# Antibody mutations around a loop lysine of acyl-coenzyme A thioesterase 13

A lysine in a loop of the target, acyl-coenzyme A thioesterase 13 from Aculeata, meets both aromatic and acidic side chains of an antibody Fv. None of the antibodies here has been made or assayed, so structures and outcomes alike are predictions.

Target: MCKTKFIRSFLDNILKKTNFAQCLQKLQIVSAGNGNCKAELVVSEEHLNIYGLLHGGFTSTLVDAVSTYALLTHEKNNEHKPGVSLNLNITFMKPALSGELITINARTIRVGRTEAFISIDITKNEGKDIIVNGSHIKFIGK

Starting Fv: VH: QVQLVQSGAEVKKPGSSVKVSCKASGGDFSSSFIHWVRQAPGQGLEWIGRINPRSGRANYNQKFKGRATITADKSTSTAYMELSSLRSEDTAVYYCAREGIRKGDLLDYWGQGTLVTVSS VL: QIQLTQSPSSLSASVGDRVTITCSASSSVSVMYWYQQKPGKAPKAWIYYTSKLQSGVPSRFSGSGSGTDYTLTISSLQPEDFATYYCQQVYNNLFTFGGGTKVEIK

Here is the predicted structure of the unmutated complex.
Amino acid sequence: MCKTKFIRSFLDNILKKTNFAQCLQKLQIVSAGNGNCKAELVVSEEHLNIYGLLHGGFTSTLVDAVSTYALLTHEKNNEHKPGVSLNLNITFMKPALSGELITINARTIRVGRTEAFISIDITKNEGKDIIVNGSHIKFIGK
Amino acid sequence: QVQLVQSGAEVKKPGSSVKVSCKASGGDFSSSFIHWVRQAPGQGLEWIGRINPRSGRANYNQKFKGRATITADKSTSTAYMELSSLRSEDTAVYYCAREGIRKGDLLDYWGQGTLVTVSS
Amino acid sequence: QIQLTQSPSSLSASVGDRVTITCSASSSVSVMYWYQQKPGKAPKAWIYYTSKLQSGVPSRFSGSGSGTDYTLTISSLQPEDFATYYCQQVYNNLFTFGGGTKVEIK
């Protein structure tokens, strides 16, 4: 089930309402649905650390956000809960530079009664180079 | 094909305001930032500010703080720049420009320019 | 804010000459963008990410640089290259243009 327009609207609303989310202002949702979300970003000056490399904190924010968008589209997430983070695990493998296109792929692995498990990777060079592998456990219970 | 068409030339008195429009066609209006850049006669390019049509948030060159207001109307695919308290040194061609998709902060598409003349 | 100083401010050269335009930033920047502008016309995007040519830009143009020092080079100047060239950078969401370099053909 395609939910791309829903996720685009969700992100646009966050961009209107919160200051922290402004760091995601260049994020483009490519596709979303069935517990998955694919997004893209061209690394720009605002995304760099002091060494001129893609900032690890910003990368972690991408993992957090896009994994949440994936979860919102999962069939077993009946109430469309974004959840709250219990664990965010991120392994940084390669750097990225200004001008590089990065792709964020999030896939919901499992939706239980109180917890959801999402797998994330960030790649460049058309998927050939893995920048980040991550996992996100979110509380979705009552 | 992205095109940016601006409103016509204006002649203004000092102390007044001007509002220039920029109508976008082709592509998705909300897909990238819209910028305003001016050029005084015989001078270089000067950045005024930009707006993200997705959020409605704008940011500005500090030089224009309090005088410039940039807005966007998604329903008409039109961006606006209003400059108040005009002075003779505000005489310039005012351009709108749009960032290219996947090209970072490149101002890829430009309007034809709007001459604003401020004279007493 | 980061200031961009272009050098030279103007130059005259013959068809076939190698032309180099420099853009110096007041502090380190990550990438540089370049625009070509002909009299009475809007600027055109020319080079992005320091060295990538915009579609339709002839291969005689190249861009390079890092840190504070960036260049635009025309390997063999042609009559249609008469224009003013501007560099541009972004830092903390603030855009700055260089003062321009006017290239005249003898």

Numbering is sequential along each chain. Antibody residues are marked VH or VL, and unmarked residues are the target's. The lysine, Lys26, lies against VH Phe33 and forms salt bridges with VH Glu99 and VH Asp105. Each variant is built on and compared with the incumbent, the best design so far.

## The VL loops around Glu45

We begin with leucine in place of VL Ser30, which grazes Glu45, Leu48 and Ser98, and histidine in place of VL Asn92, whose backbone hydrogen-bonds to Glu45. Predicted binding with this pair worsens sharply. No reliable pose emerges to show why.

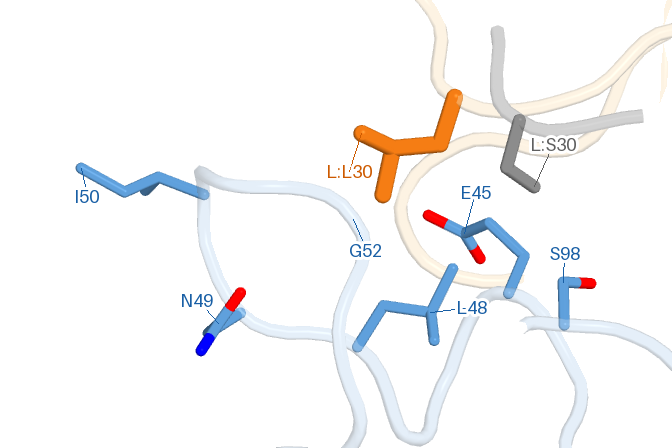
Leucine in place of VL Ser30 near Glu45, Leu48 and Ser98, with the old side chain gray, the new one orange and target residues blue. Only one of the repeated predictions is pictured each time, with dashes for its possible hydrogen bonds; a bond that most other predictions lack is treated as absent in the text.

Next, arginine goes in place of both VL Val90, which brushes Glu45, and VL Asn93, which brushes Gln25, Glu45 and Glu46. According to the prediction, this variant binds far worse than the incumbent. Its placement is uncertain, but adding positive charge near glutamates is apparently not enough.

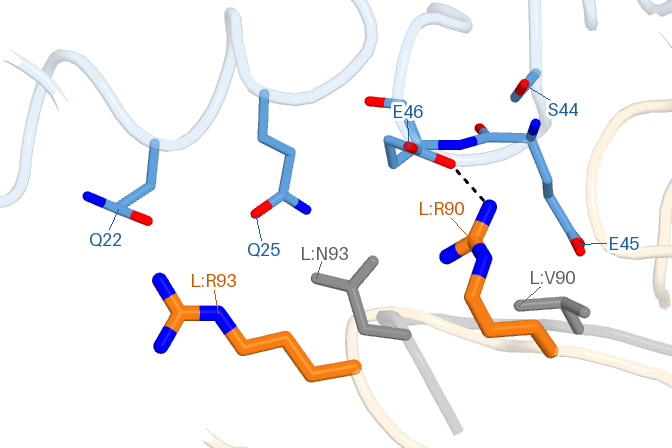
Arginines in place of VL Val90 and VL Asn93, with Gln25, Glu45 and Glu46.

## The VH contacts with Glu40, Val42 and the Asp12 helix

Take asparagine in place of VH Arg102, which pairs with Glu40 and rests on Val42, together with tyrosine in place of the lightly engaged VL Asn93. I'd call this a heavy loser for predicted binding. Without a dependable structure, neither mutation can be singled out.

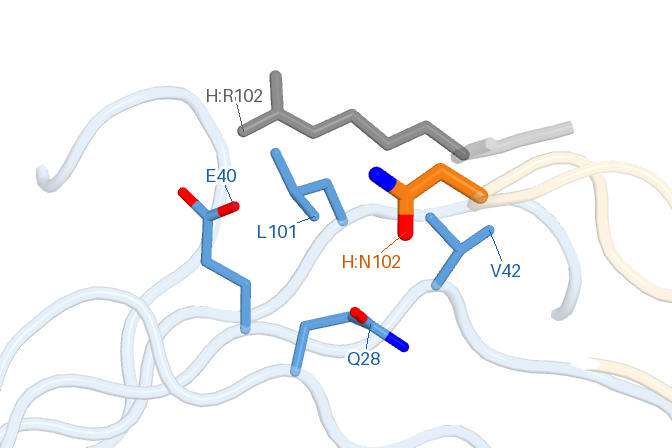
Asparagine in place of VH Arg102, with Glu40 and Val42.

VH Arg54 forms a salt bridge with Asp12 and hydrogen-bonds to the backbone of Gln25 and Leu27. With tryptophan in its place and valine in place of VH Arg102, computed binding falls steeply. The pose is unresolved, though removing both arginines from acidic partners is a plausible cost.

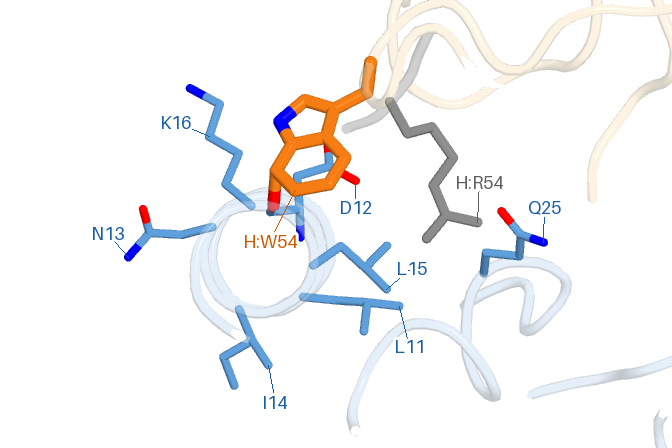
Tryptophan in place of VH Arg54, with Asp12, Leu15 and Gln25.

Now consider alanine in place of VH Gly104, which skims Lys26, Val42 and Ser44, and lysine in place of VL Tyr91, which lies against Glu45. The prediction has this variant binding far better, and it becomes the incumbent. The alanine packs against Val42, the lysine keeps the Glu45 contact, and VH Arg54 settles onto Asp12. The added methyl may fill a gap or stiffen the loop, although this comparison cannot separate the mutations.

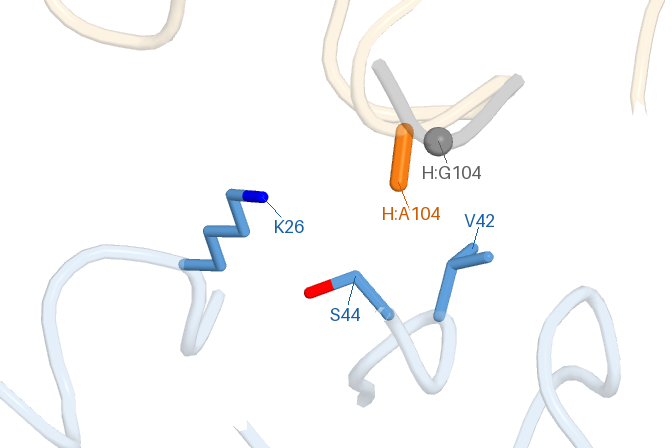
Alanine in place of VH Gly104, with Lys26, Val42 and Ser44.

Valine in place of VH Arg54, the partner of Asp12, comes with histidine in place of the peripheral VL Asn93. I'd call the pair a loser for modelled binding. Valine touches Asp12 and Leu15, and histidine meets Glu46. That packing probably cannot repay the arginine's lost salt bridge and hydrogen bonds, and VH Arg57 also releases the target backbone.

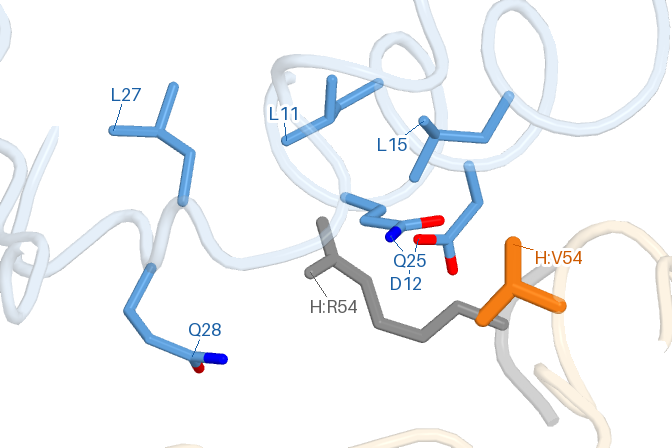
Valine in place of VH Arg54, with Asp12, Leu15, Gln25 and Leu27.

In the incumbent, VH Arg57 hydrogen-bonds to Asn19 and the backbone of Leu15 and Lys16, and leans on Gln22. With valine in its place and glutamine in place of VH Glu99, a partner of Lys26, binding is expected to worsen greatly. Valine only grazes Gln22, and glutamine cannot form the salt bridge. Lost reach and charge are likely causes, even though VH Ile101 now meets Lys26.

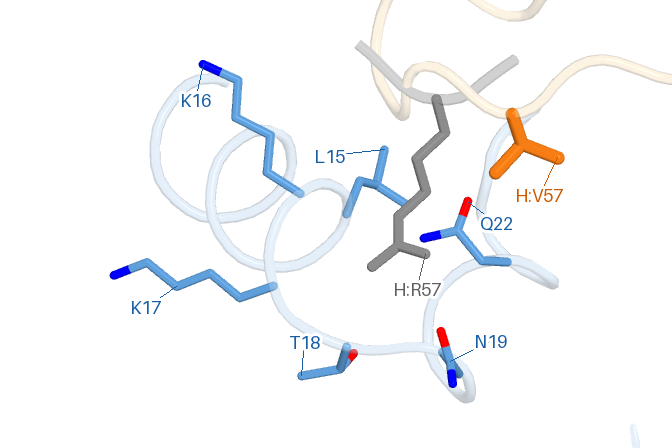
Valine in place of VH Arg57, with Leu15, Lys16, Asn19 and Gln22.

## The VL edge by Ser98 and Glu45

Here asparagine goes in place of VL Val31, which brushes Ser98, and glutamate in place of VL Gln54, which has no lasting target contact. According to the prediction, this variant binds better, and both mutations carry forward. Their own contacts are unchanged and do not explain the gain. Elsewhere, VH Asp105 bonds to the Glu45 backbone and VL Val90 packs against Glu45, while VH Arg102 loses its Glu40 salt bridge.

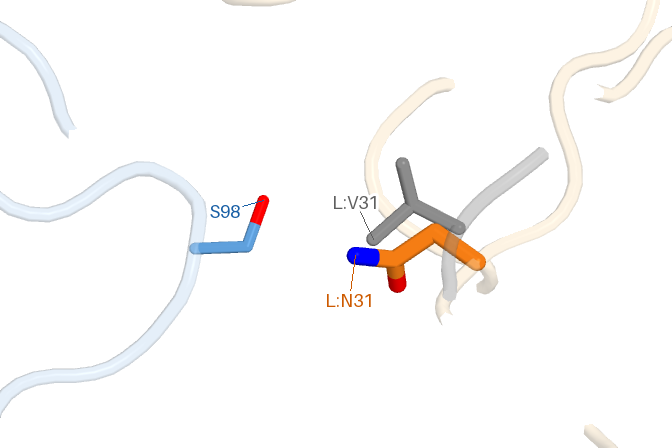
Asparagine in place of VL Val31, with Ser98.

Tyrosine in place of VL Val90, now against Glu45, is paired with arginine in place of VL Asn93, at the fringe of Glu45 and Glu46. I'd call this a predicted loser. Tyrosine still meets Glu45, but arginine finds no steady partner and VL Asn92 loses its backbone bond to Glu45. The larger side chains may displace the loop.

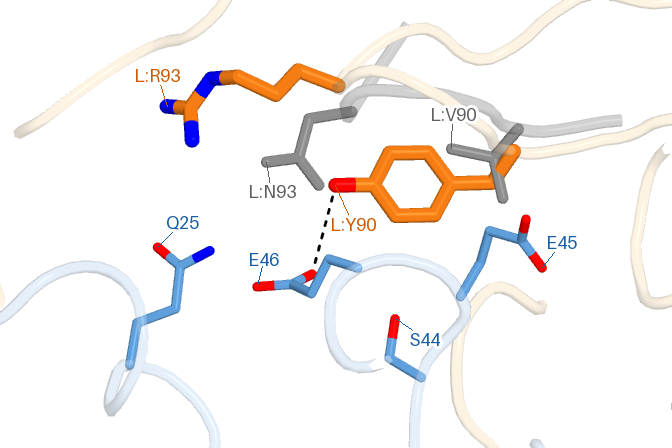
Tyrosine in place of VL Val90 and arginine in place of VL Asn93, with Glu45 and Glu46.

Tyrosine now returns in place of VL Lys91, which rests on Glu45. Predicted binding holds about level, and the incumbent keeps its lysine. Tyrosine hardly reaches Glu45, while VH Arg102 regains Glu40. This suggests that VH Ala104 supplies most of the earlier paired gain, though the background has since changed.

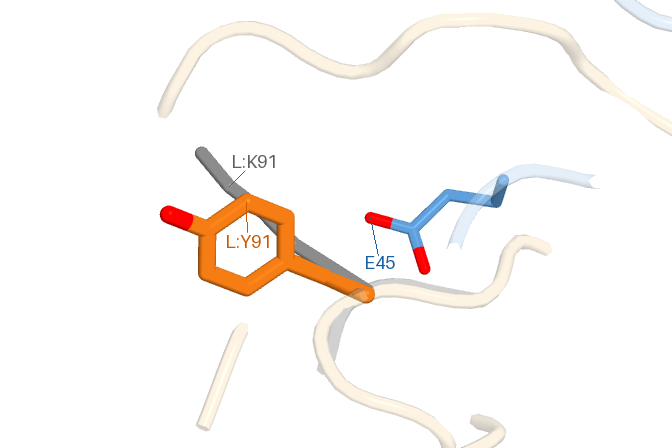
Tyrosine in place of VL Lys91, with Glu45.

## The VH loops along Leu15 to Gln28

Consider asparagine in place of VH Arg57, which spans Lys16, Asn19 and Gln22, and glutamate in place of VH Asp105, which engages Lys26, Ser44 and the Glu45 backbone. By the prediction, this variant binds far worse than the incumbent. Asparagine bonds to Gln22 and the Leu15 backbone, but glutamate loses the Lys26 salt bridge despite keeping the charge. The acid's length may matter, as may the shorter, neutral residue at VH 57.

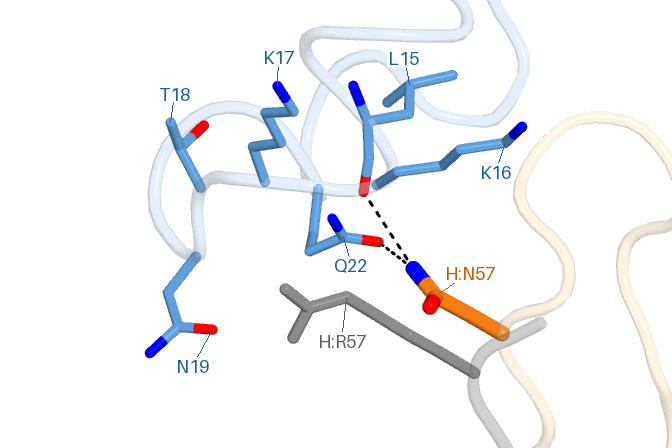
Asparagine in place of VH Arg57, with Leu15, Lys16, Asn19 and Gln22.

Tyrosine goes in place of VH Phe33, which covers Gln25 and Lys26, and histidine in place of VL Val90, against Glu45. I'd call this a large loss for computed binding. Tyrosine keeps the packing and adds a hydrogen bond to Gln25. Histidine shifts to Glu46, and VL Asn92 again lets go of Glu45, hinting that a ring at VL 90 disturbs this loop.

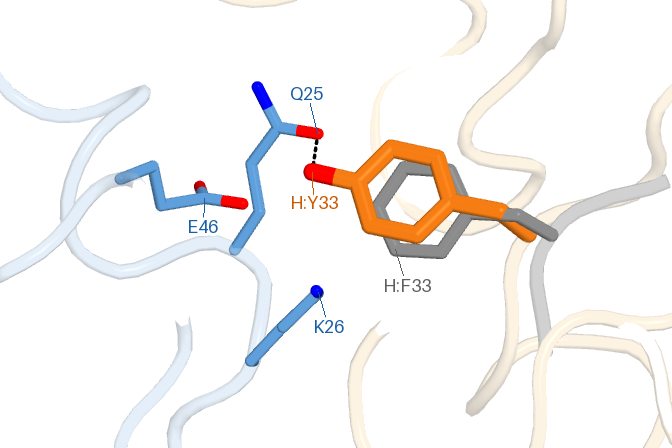
Tyrosine in place of VH Phe33, with Gln25, Lys26 and Glu46.

Next come lysine in place of VH Arg54, which links Asp12 with the Gln25 and Leu27 backbone, and tyrosine in place of VL Asn92, bonded to Glu45. Modelled binding with these mutations worsens. Tyrosine preserves the backbone bond and lysine the salt bridge, but the bonds to Gln25 and Leu27 vanish. Arginine's branched guanidinium group seems to offer more than charge here.

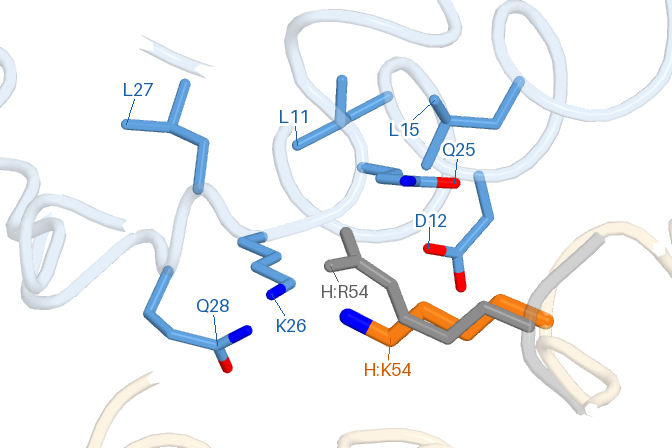
Lysine in place of VH Arg54, with Asp12, Gln25 and Leu27.

Leucine goes in place of VH Asn52, which only skims Gln25. According to the prediction, this variant binds better, and it becomes the incumbent. Leucine packs against Gln25, VH Ser31 gains a hydrogen bond to Gln28, and VH Arg54 meets Leu15. A nonpolar side chain probably fits better along the glutamine's methylene groups.

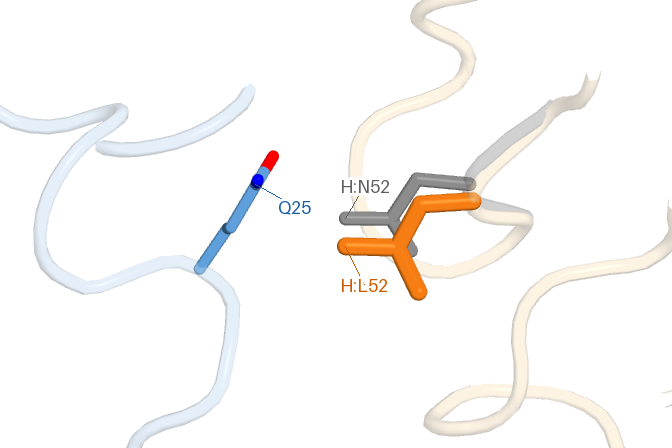
Leucine in place of VH Asn52, with Gln25.

Take glutamine in place of VH Phe33, over Gln25 and Lys26, with methionine in place of VH Ile101, against Gln28. I'd call the pair a major loser for predicted binding. Glutamine hydrogen-bonds to Lys26 but leaves Gln25, and methionine leaves Gln28 to graze Val42. The lost packing likely outweighs the new bond.

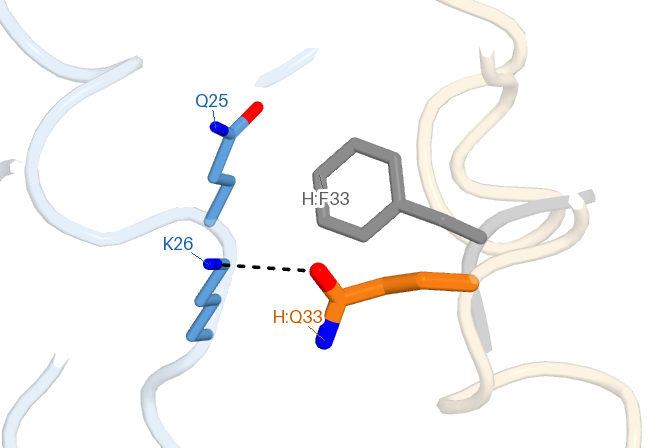
Glutamine in place of VH Phe33, with Gln25 and Lys26.

Now put lysine in place of VH Arg57, which touches Gln22 and bonds to Asn19 and the Leu15 and Lys16 backbone. Computed binding roughly holds, and the incumbent stays. Lysine lies against Lys16 and Gln22 without those hydrogen bonds, so a long, positive side chain may be enough here.

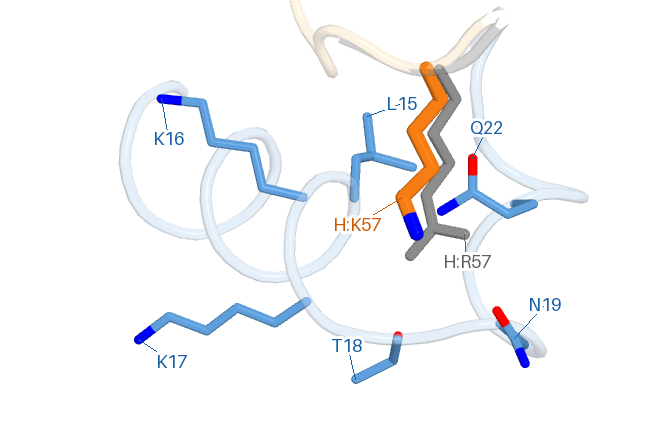
Lysine in place of VH Arg57, with Lys16, Asn19 and Gln22.

## The whole interface

The best design carries VH Leu52, VH Ala104, VL Asn31, VL Glu54 and VL Lys91. It is predicted to bind far better than the start, with a confidently modelled interface.

Final Fv: VH: QVQLVQSGAEVKKPGSSVKVSCKASGGDFSSSFIHWVRQAPGQGLEWIGRILPRSGRANYNQKFKGRATITADKSTSTAYMELSSLRSEDTAVYYCAREGIRKADLLDYWGQGTLVTVSS VL: QIQLTQSPSSLSASVGDRVTITCSASSSVSNMYWYQQKPGKAPKAWIYYTSKLESGVPSRFSGSGSGTDYTLTISSLQPEDFATYYCQQVKNNLFTFGGGTKVEIK

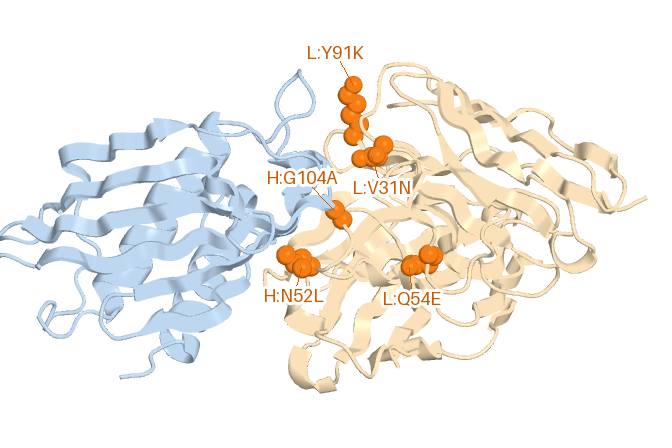
The final complex, with the target pale blue, the Fv pale orange and side chains that differ from the start as orange spheres.

The predictions favor surrounding Lys26 with phenylalanine at VH 33, glutamate at VH 99 and aspartate at VH 105. They favor leucine at VH 52 against Gln25, and probably alanine at VH 104 near Val42 and Ser44. Arginine suits VH 54, where it reaches both Asp12 and the target backbone, whereas VH 57 accepts arginine or lysine. Beside Glu45, they favor a compact valine at VL 90 and an intact backbone bond from VL 92, while VL 91 takes lysine or tyrosine.

The cautions are less certain because they come from paired mutations. The predictions disfavor short replacements for the arginines at VH 54, 57 and 102, changes to the acids around Lys26, and bulky side chains at VL 90 or VL 93.